Mutating a minibinder against an SMI1/KNR4 family protein

The starting design is a 66-residue minibinder that rests mainly its third and fourth helices against an SMI1/KNR4 family protein from Chitinophagaceae.

Target sequence: MNNADSLIKELKRFSSRIITFGDPIYDNRIPEFEMRHSLFLPKDYKYIINQTNGFSLMGNTVLGIYKISTIDSLESAYIREHNLVKVPMYKHIVPFSPDGQGNYYCFNTLEHTNGGTSCEIIFWLSNYQYTDEDKPEVVYDTFVDFVNEVFIDWTLEDYDYHGNRKK

Starting binder: MSEELKELEGMSEEELIEYIEEFMKEYPDDPFVKLAGEELAKGNMSTYQYKFFVRVLLKKYPELRK

Structure prediction before any mutation:
Amino acid sequence: MNNADSLIKELKRFSSRIITFGDPIYDNRIPEFEMRHSLFLPKDYKYIINQTNGFSLMGNTVLGIYKISTIDSLESAYIREHNLVKVPMYKHIVPFSPDGQGNYYCFNTLEHTNGGTSCEIIFWLSNYQYTDEDKPEVVYDTFVDFVNEVFIDWTLEDYDYHGNRKK
Amino acid sequence: MSEELKELEGMSEEELIEYIEEFMKEYPDDPFVKLAGEELAKGNMSTYQYKFFVRVLLKKYPELRK
């Protein structure tokens, strides 16, 4: 997981004032989640989450397996978006990062990428009824690509690693 | 950084907005185009959010590439 190691190293360059990491995971809760929902999470996400149970940068959040304070867990978001909303997600779609407007960046766990180490990242519009002819947009090829762009590149375009605006 | 994002790096905010407006005109029923239009109307998108929408929509509708 050279790409995932590089991502963790890059995330750790940000000041603790603007990035928050979850604790490392010491148990088998990821496999239990996968078994309960009959799915496999992408290996790059699992590798990162074992080292940090979710993380937040400048208000953007990647959900971990355990709930942290007021932040959803992966499973609590999964259950809500599959059972409690007006238009449930398809079973193989796993929400992992909220957009702040009720929508989610999600794993498409059936569409493997990067030699099987990741999966397609889709953007799921809340309350929209998708069909076979009108599918959620694929926005990134891997979880690591998503984090590199939406968290790191988007932050560094306007801010430095300490959260100071560059202009 | 994706090759598609690099293509957009030199575009002004005005050029990116023109793309979104053209998508709204040509594909008004596309839900992702509608989302882009709603965010444009709010007037609080960042430059990289404009680029994100244009990148995804040009991938979907390459015929609108200028």
């Amino acid at each position: 997981m050279n790409n995932a190691d590089s991502l963790i190293k890059e995330l750790k360059r940000f000041s603790s004032r603007i990035i928050t990491f979850g604790d490392p995971i010491y148990d088998n809760r990821i496999p239990e989640f996968e078994m309960r929902h009959s799915l496999f999470l992408p290996k790059d996400y699992k590798y990162i989450i074992n080292q940090t149970n979710g993380f937040s940068l400048m208000g953007n959040t990647v959900l971990g397996i355990y709930k942290i304070s007021t932040i959803d867990s992966l499973e609590s978001a999964y259950i809500r978006e599959h059972n409690l909303v007006k238009v449930p997600m398809y079973k193989h779609i796993v929400p992992f990062s909220p957009d702040g407007q009720g929508n989610y960046y999600c794993f498409n766990t059936l569409e493997h990428t990067n030699g099987g180490t990741s999966c397609e990242i889709i953007f799921w519009l809340s309350n929209y009824q998708y069909t076979d002819e009108d599918k959620p947009e694929v926005v990134y090829d891997t979880f690591v690509d998503f984090v590199n762009e939406v968290f790191i590149d988007w932050t560094l375009e306007d801010y430095d690693y300490h959260g100071n605006r560059k202009k | 950084m994706s090759e598609e994002l690099k293509e957009l790096e030199g575009m002004s905010e005005e050029e990116l907005i023109e793309y979104i407006e053209e998508f709204m005109k040509e594909y008004p029923d596309d839900p992702f185009v509608k989302l882009a239009g709603e965010e444009l109307a709010k007037g609080n998108m960042s430059t990289y959010q404009y680029k994100f929408f244009v990148r995804v929509l040009l991938k979907k509708y390459p015929e609108l590439r200028k």

From binder helix 3, Pro31, Phe32 and Leu35 cover a hydrophobic patch formed by target Phe123, Leu125 and Tyr128. From helix 4, Phe52 sits among target Tyr105, Val139, Tyr140 and Trp154, while Arg55 and Lys60 form salt bridges with target Glu149 and Glu137, respectively. All structures here, and all verdicts on whether binding rises, falls or holds, are computed rather than measured.

Step 1. Tyr48Arg increases predicted affinity by a large margin. The tyrosine lies against target Trp154 and Glu157. Arginine keeps the Trp154 contact, reaches target Asp153 and forms a salt bridge with Glu157, so a positive charge probably suits this acidic helix better than a neutral ring. Although binder Leu35 loses its contact with target Leu125, and binder Arg55 a hydrogen bond to target Tyr140, this becomes the running best.

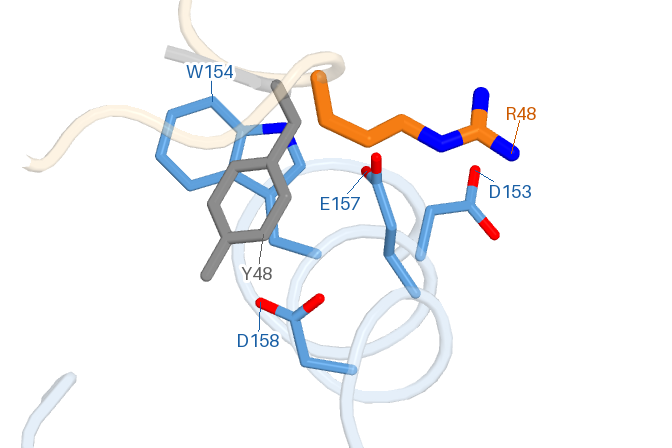
Tyr48Arg beside target Asp153, Trp154, Glu157 and Asp158, with the old side chain gray, the new one orange and target residues blue. Here and below, any dashes link polar atoms that lie close in one sampled model; only those that persist from model to model count as bonds in the text.

Step 2. With Glu9Lys and Leu35Arg together, the modelled interface deteriorates sharply. Binder position 9, in a loop, has no lasting target contact as either residue. At position 35, leucine's packing on target Phe123 gives way to an arginine that only grazes target Asn103 and Leu125. That lost packing may matter, but the two mutations are not separated here.

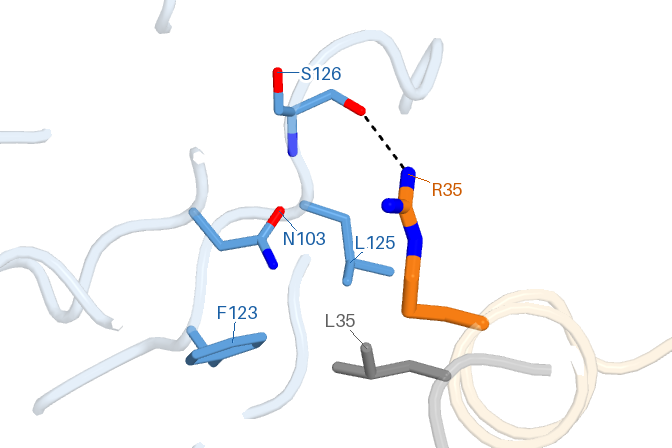
Leu35Arg near target Asn103, Phe123, Leu125 and Ser126.

Step 3. Phe32Val comes out far behind in the prediction. The phenylalanine rests on target Phe123 and Glu137, whereas the valine variant cannot be placed on the target with confidence. A short, branched side chain presumably cannot fill the space the ring occupies.

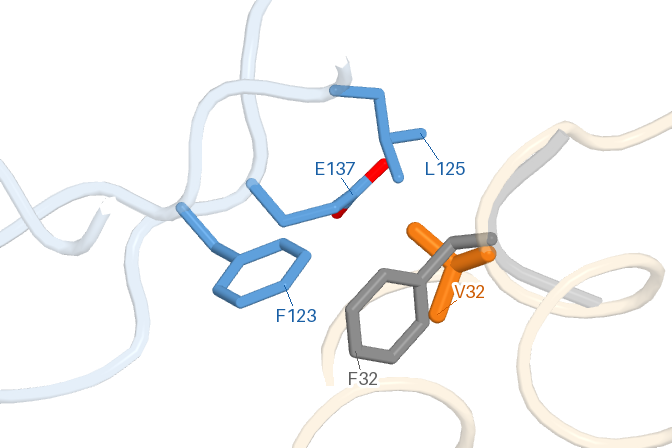
Phe32Val, overlaid on the earlier design's pose, with target Phe123, Leu125 and Glu137.

Step 4. Leu35Arg on its own is predicted to impair binding. The arginine forms a salt bridge with target Asp99 and lies along Gln101 and Leu125, but leucine's contact with target Phe123 is gone. In this setting, the new charge pair apparently does not make up for uncovering that aromatic ring.

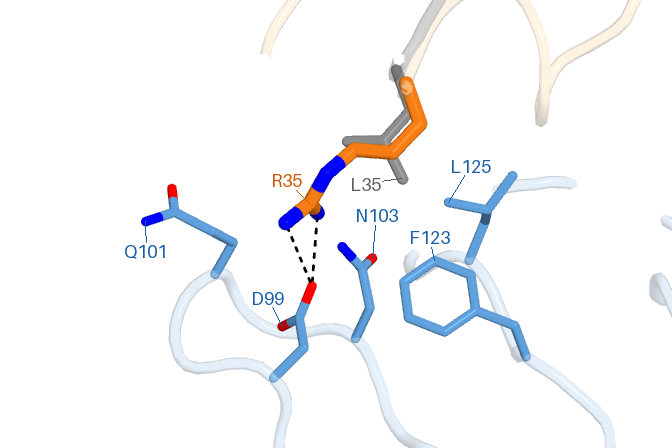
Leu35Arg among target Asp99, Gln101, Asn103, Phe123 and Leu125.

Step 5. Pro31Asp decreases predicted affinity steeply. Proline nestles against target Leu125 and Tyr128, and with aspartate no reliable pose emerges. A carboxylate is likely a poor substitute on this nonpolar spot, especially with target Asp134 nearby.

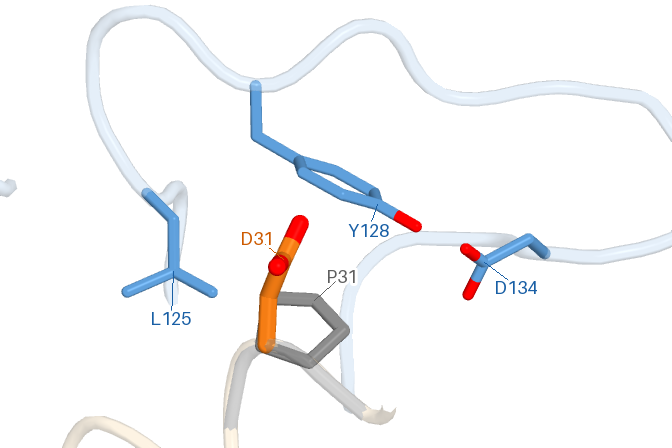
Pro31Asp, superimposed on the earlier design's pose, with target Leu125, Tyr128 and Asp134.

Step 6. Combining Phe32Leu with Phe52His is predicted to impair binding severely. The two phenylalanines fill separate sites, the first by target Phe123 and the second among target Tyr105, Val139, Tyr140 and Trp154. With a nonaromatic leucine in one and a smaller, more polar histidine in the other, the binder's placement becomes uncertain. Either mutation, or both, could be responsible.

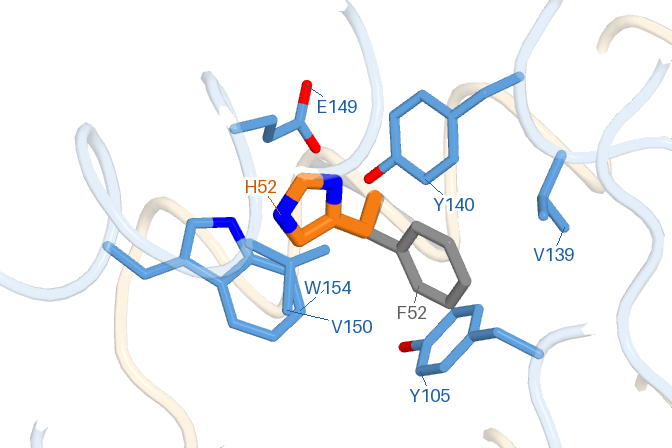
Phe52His, laid over the earlier design's pose, with target Tyr105, Val139, Tyr140 and Trp154.

Step 7. Phe32Val paired with Val56Ile comes out behind in the prediction. Binder Val32 only brushes target Leu125 and Glu137, leaving Phe123 without its partner ring. Ile56 touches target Glu137 and Val139 just as valine does, and binder Arg55 regains its hydrogen bond to target Tyr140. The setback is milder than with Phe32Val alone, suggesting that isoleucine partly compensates.

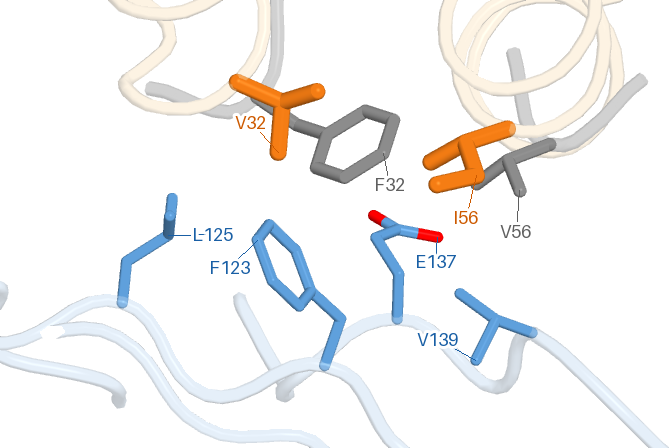
Val56Ile and Phe32Val with target Phe123, Leu125, Glu137 and Val139.

Step 8. Under Met1Tyr and Lys60Arg, predicted affinity decreases. Binder position 1 makes no persistent contact either way. Lys60 both packs against target Glu137 and pairs with its charge, while arginine bridges to target Asp134 and Glu137 but loses the packing. Elsewhere, binder Val56 comes off target Val139, binder Phe32 picks up target Leu125, and target Glu149 switches from binder Arg55 to Arg48. An extra salt bridge need not help when the surrounding contacts shift.

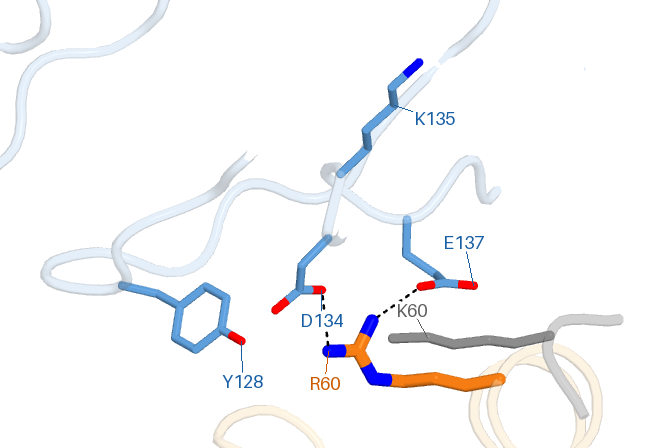
Lys60Arg near target Tyr128, Asp134, Lys135 and Glu137.

Step 9. Gln49Ser with Lys60Arg leaves the design far behind in the prediction. Glutamine lies against target Trp154, which the shorter serine hardly reaches. Arg60 keeps both of lysine's interactions with target Glu137, and binder Lys59 adds a salt bridge there. However, binder Arg48 loses its bridge to target Glu157, and Val56 again leaves target Val139. Both Lys60Arg variants lose that last contact, though neither tests the arginine alone.

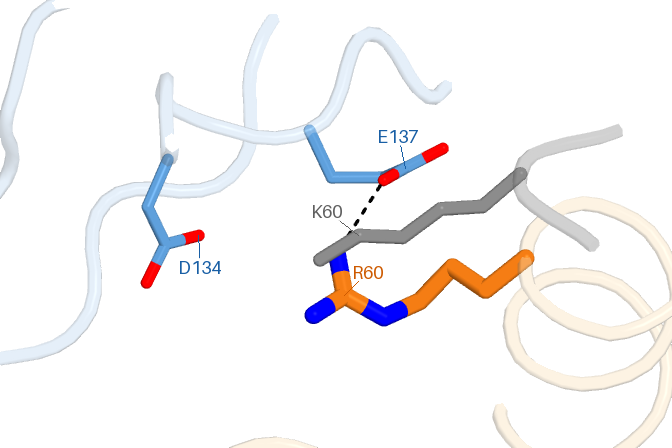
Lys60Arg with target Asp134 and Glu137.

Step 10. Phe52Arg makes the modelled interface deteriorate drastically. The ring's contacts with target Tyr105, Val139, Tyr140 and Trp154 are given up, and the variant finds no trustworthy pose. Burying a charge in this hydrophobic pocket is probably costly, even with target Glu149 close by. The histidine variant in step 6 also fits a preference for a nonpolar ring.

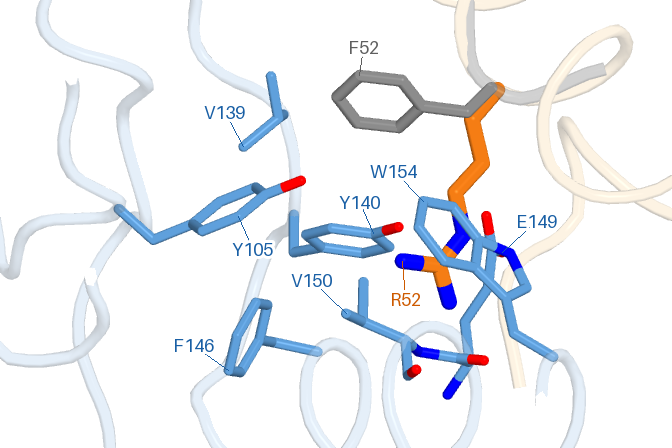
Phe52Arg, set onto the earlier design's pose, with target Tyr105, Val139, Tyr140, Glu149 and Trp154.

Step 11. Glu39Ser and Val56Ile together are predicted to improve binding. Binder Glu39 only skims target Gln101, and serine makes no lasting contact, while binder Lys42 gains a hydrogen bond to that glutamine. Ile56 keeps valine's partners, target Glu137 and Val139, and its extra carbon may fill the space more snugly. That would agree with step 7, but the credit here belongs to the pair, and both mutations enter the running best.

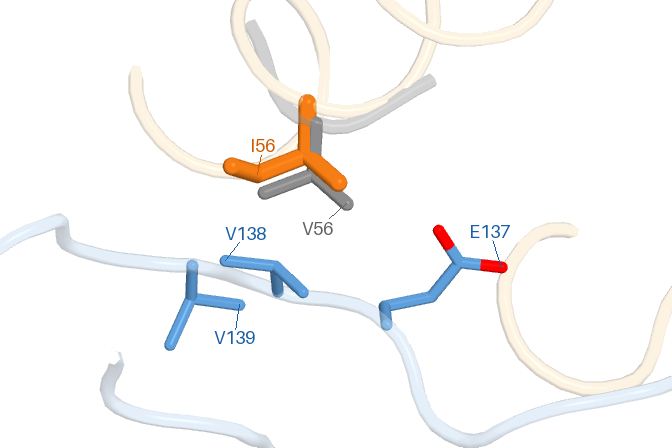
Val56Ile against target Glu137, Val138 and Val139.

Step 12. With Leu35Arg and Ser46Asn, the modelled interface improves. This time Arg35 forms the salt bridge to target Asp99 while preserving leucine's packing on target Phe123 and Leu125. In the binder's loop, Ser46 scarcely meets target Asp158, whereas asparagine hydrogen-bonds to Asp158 and the backbone of target Trp154, and packs against Glu157 and Asp158. Binder Arg48 trades its Trp154 contact for a salt bridge to target Asp153, and Lys42 loses its hydrogen bond. Given step 4, the gain may come from the asparagine or from arginine's different fit in this background. Both are carried forward.

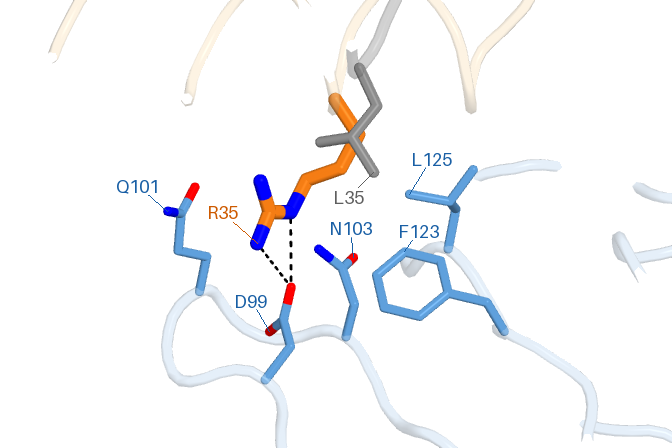
Leu35Arg with target Asp99, Gln101, Asn103, Phe123 and Leu125.

Step 13. Predicted affinity decreases sharply with Lys60Tyr. Lysine offers target Glu137 both a flexible chain to pack against and an opposite charge. Tyrosine is bulky and neutral, and the variant has no dependable pose, plausibly because the salt bridge is lost and the ring fits poorly.

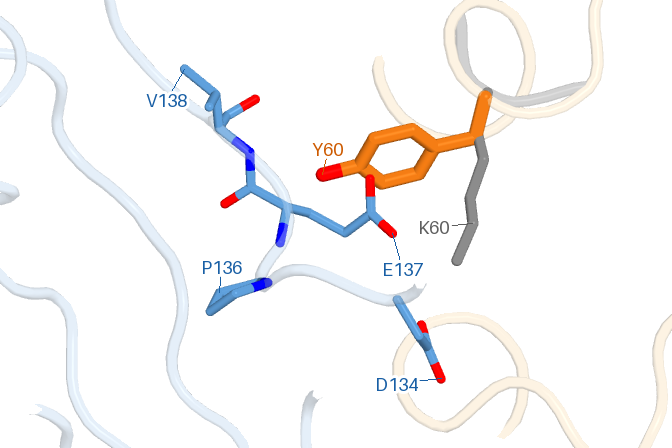
Lys60Tyr, overlaid on the earlier design's pose, near target Asp134, Pro136, Glu137 and Val138.

Step 14. Pro31Leu plus Lys60His comes out a long way behind in the prediction. Proline's fit against target Leu125 and Tyr128 and lysine's bridge to target Glu137 are disturbed at once, and the complex cannot be modelled with confidence. Histidine is shorter than lysine and mostly uncharged, which could be enough to explain this, so leucine's own effect remains unknown.

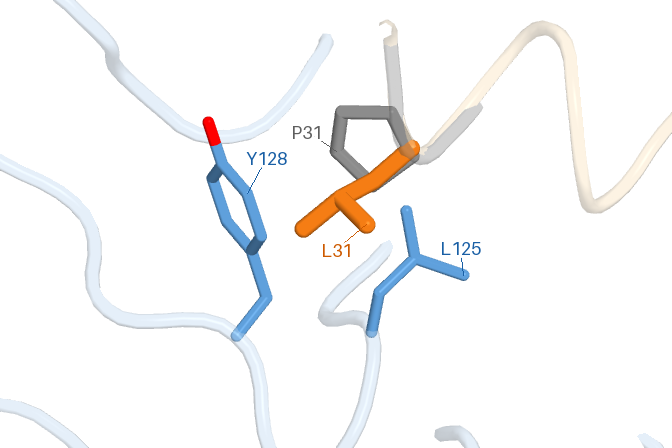
Pro31Leu, superimposed on the earlier design's pose, with target Leu125 and Tyr128.

Step 15. Arg35Ser and Ile56Leu are jointly predicted to impair binding heavily. Serine is too short to replace arginine's reach to target Asp99, Phe123 and Leu125. Leucine matches isoleucine in size but branches differently, which may matter against target Glu137 and Val139. With no reliable pose for the variant, the loss cannot be assigned to either.

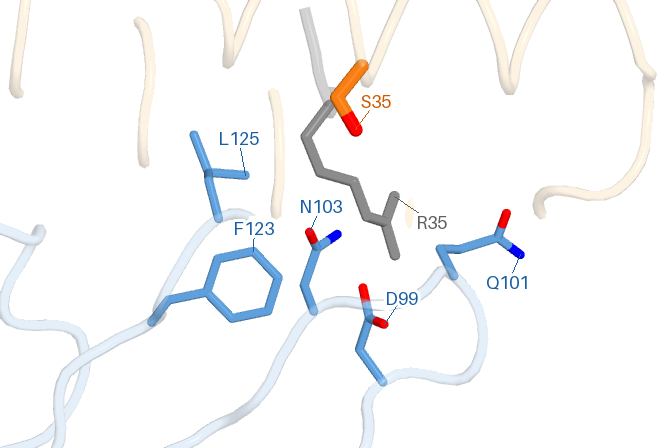
Arg35Ser with target Asp99, Gln101, Asn103, Phe123 and Leu125.

Step 16. The modelled interface deteriorates with Pro31Ser. Serine still touches target Tyr128 and adds a hydrogen bond to target Asp134, but loses proline's contact with target Leu125. Binder Asp30 also ends up near the like charge of Asp134. As with aspartate, a polar side chain seems a poor exchange for proline's compact, rigid ring.

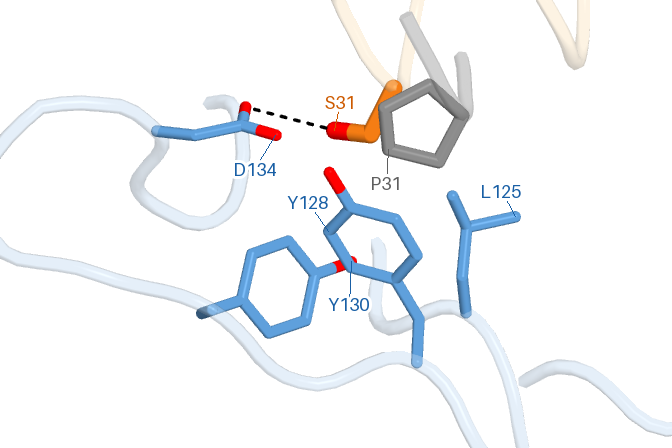
Pro31Ser with target Leu125, Tyr128, Tyr130 and Asp134.

Step 17. Ser39Glu with Lys42Arg leaves predicted affinity essentially unchanged. Binder position 39 only grazes target Gln101 as either residue. Arg42 packs against that glutamine and hydrogen-bonds to it, where lysine hardly reaches, and binder Arg35 now touches it too. These added contacts bring no evident net benefit, so the running best stays.

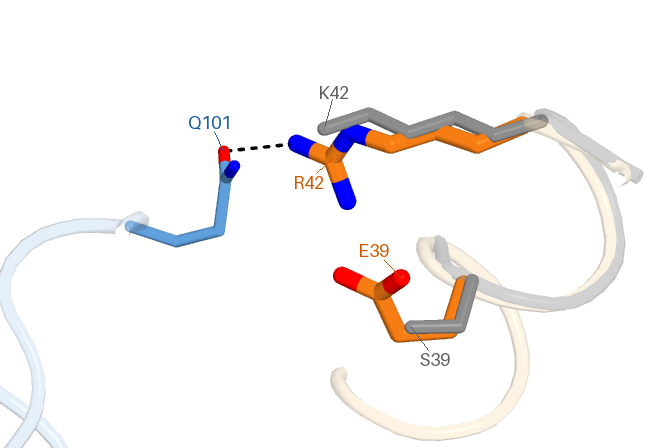
Lys42Arg and Ser39Glu beside target Gln101.

The best design overall is the one from step 12, carrying Leu35Arg, Glu39Ser, Ser46Asn, Tyr48Arg and Val56Ile. It comes out far ahead of the start in the prediction, and its interface is modelled with confidence.

Final binder: MSEELKELEGMSEEELIEYIEEFMKEYPDDPFVKRAGESLAKGNMNTRQYKFFVRILLKKYPELRK

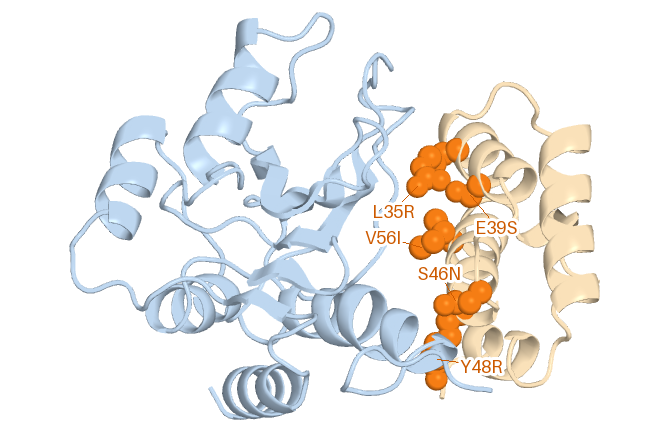
The whole final complex, with the target pale blue, the binder pale orange and the side chains that differ from the start as orange spheres.

For this target, the predictions favor two well-filled hydrophobic sites. Binder Phe52 occupies the pocket of target Tyr105, Val139, Tyr140 and Trp154, with the beta-branched Ile56 alongside on Val139. Binder Pro31 and Phe32 cover target Phe123, Leu125 and Tyr128. Position 35 appears to need enough length to reach Phe123, since arginine features in a gain only when it keeps that packing along with its bridge to target Asp99.

Around these sites, the predictions favor side chains that complement the acidic rim. Arg48, the clearest single gain, pairs with target Asp153 and Glu157, and Lys60 pairs with target Glu137. Binder Asn46 and Arg55 supply hydrogen bonds, including to the target's backbone, while Gln49 covers target Trp154. The modelled results argue against shrinking Phe32, putting polar or charged residues at positions 31 or 52, and replacing Lys60 with a neutral ring. They also give little reason to chase contacts with target Gln101, or to accept a new salt bridge at the cost of existing packing.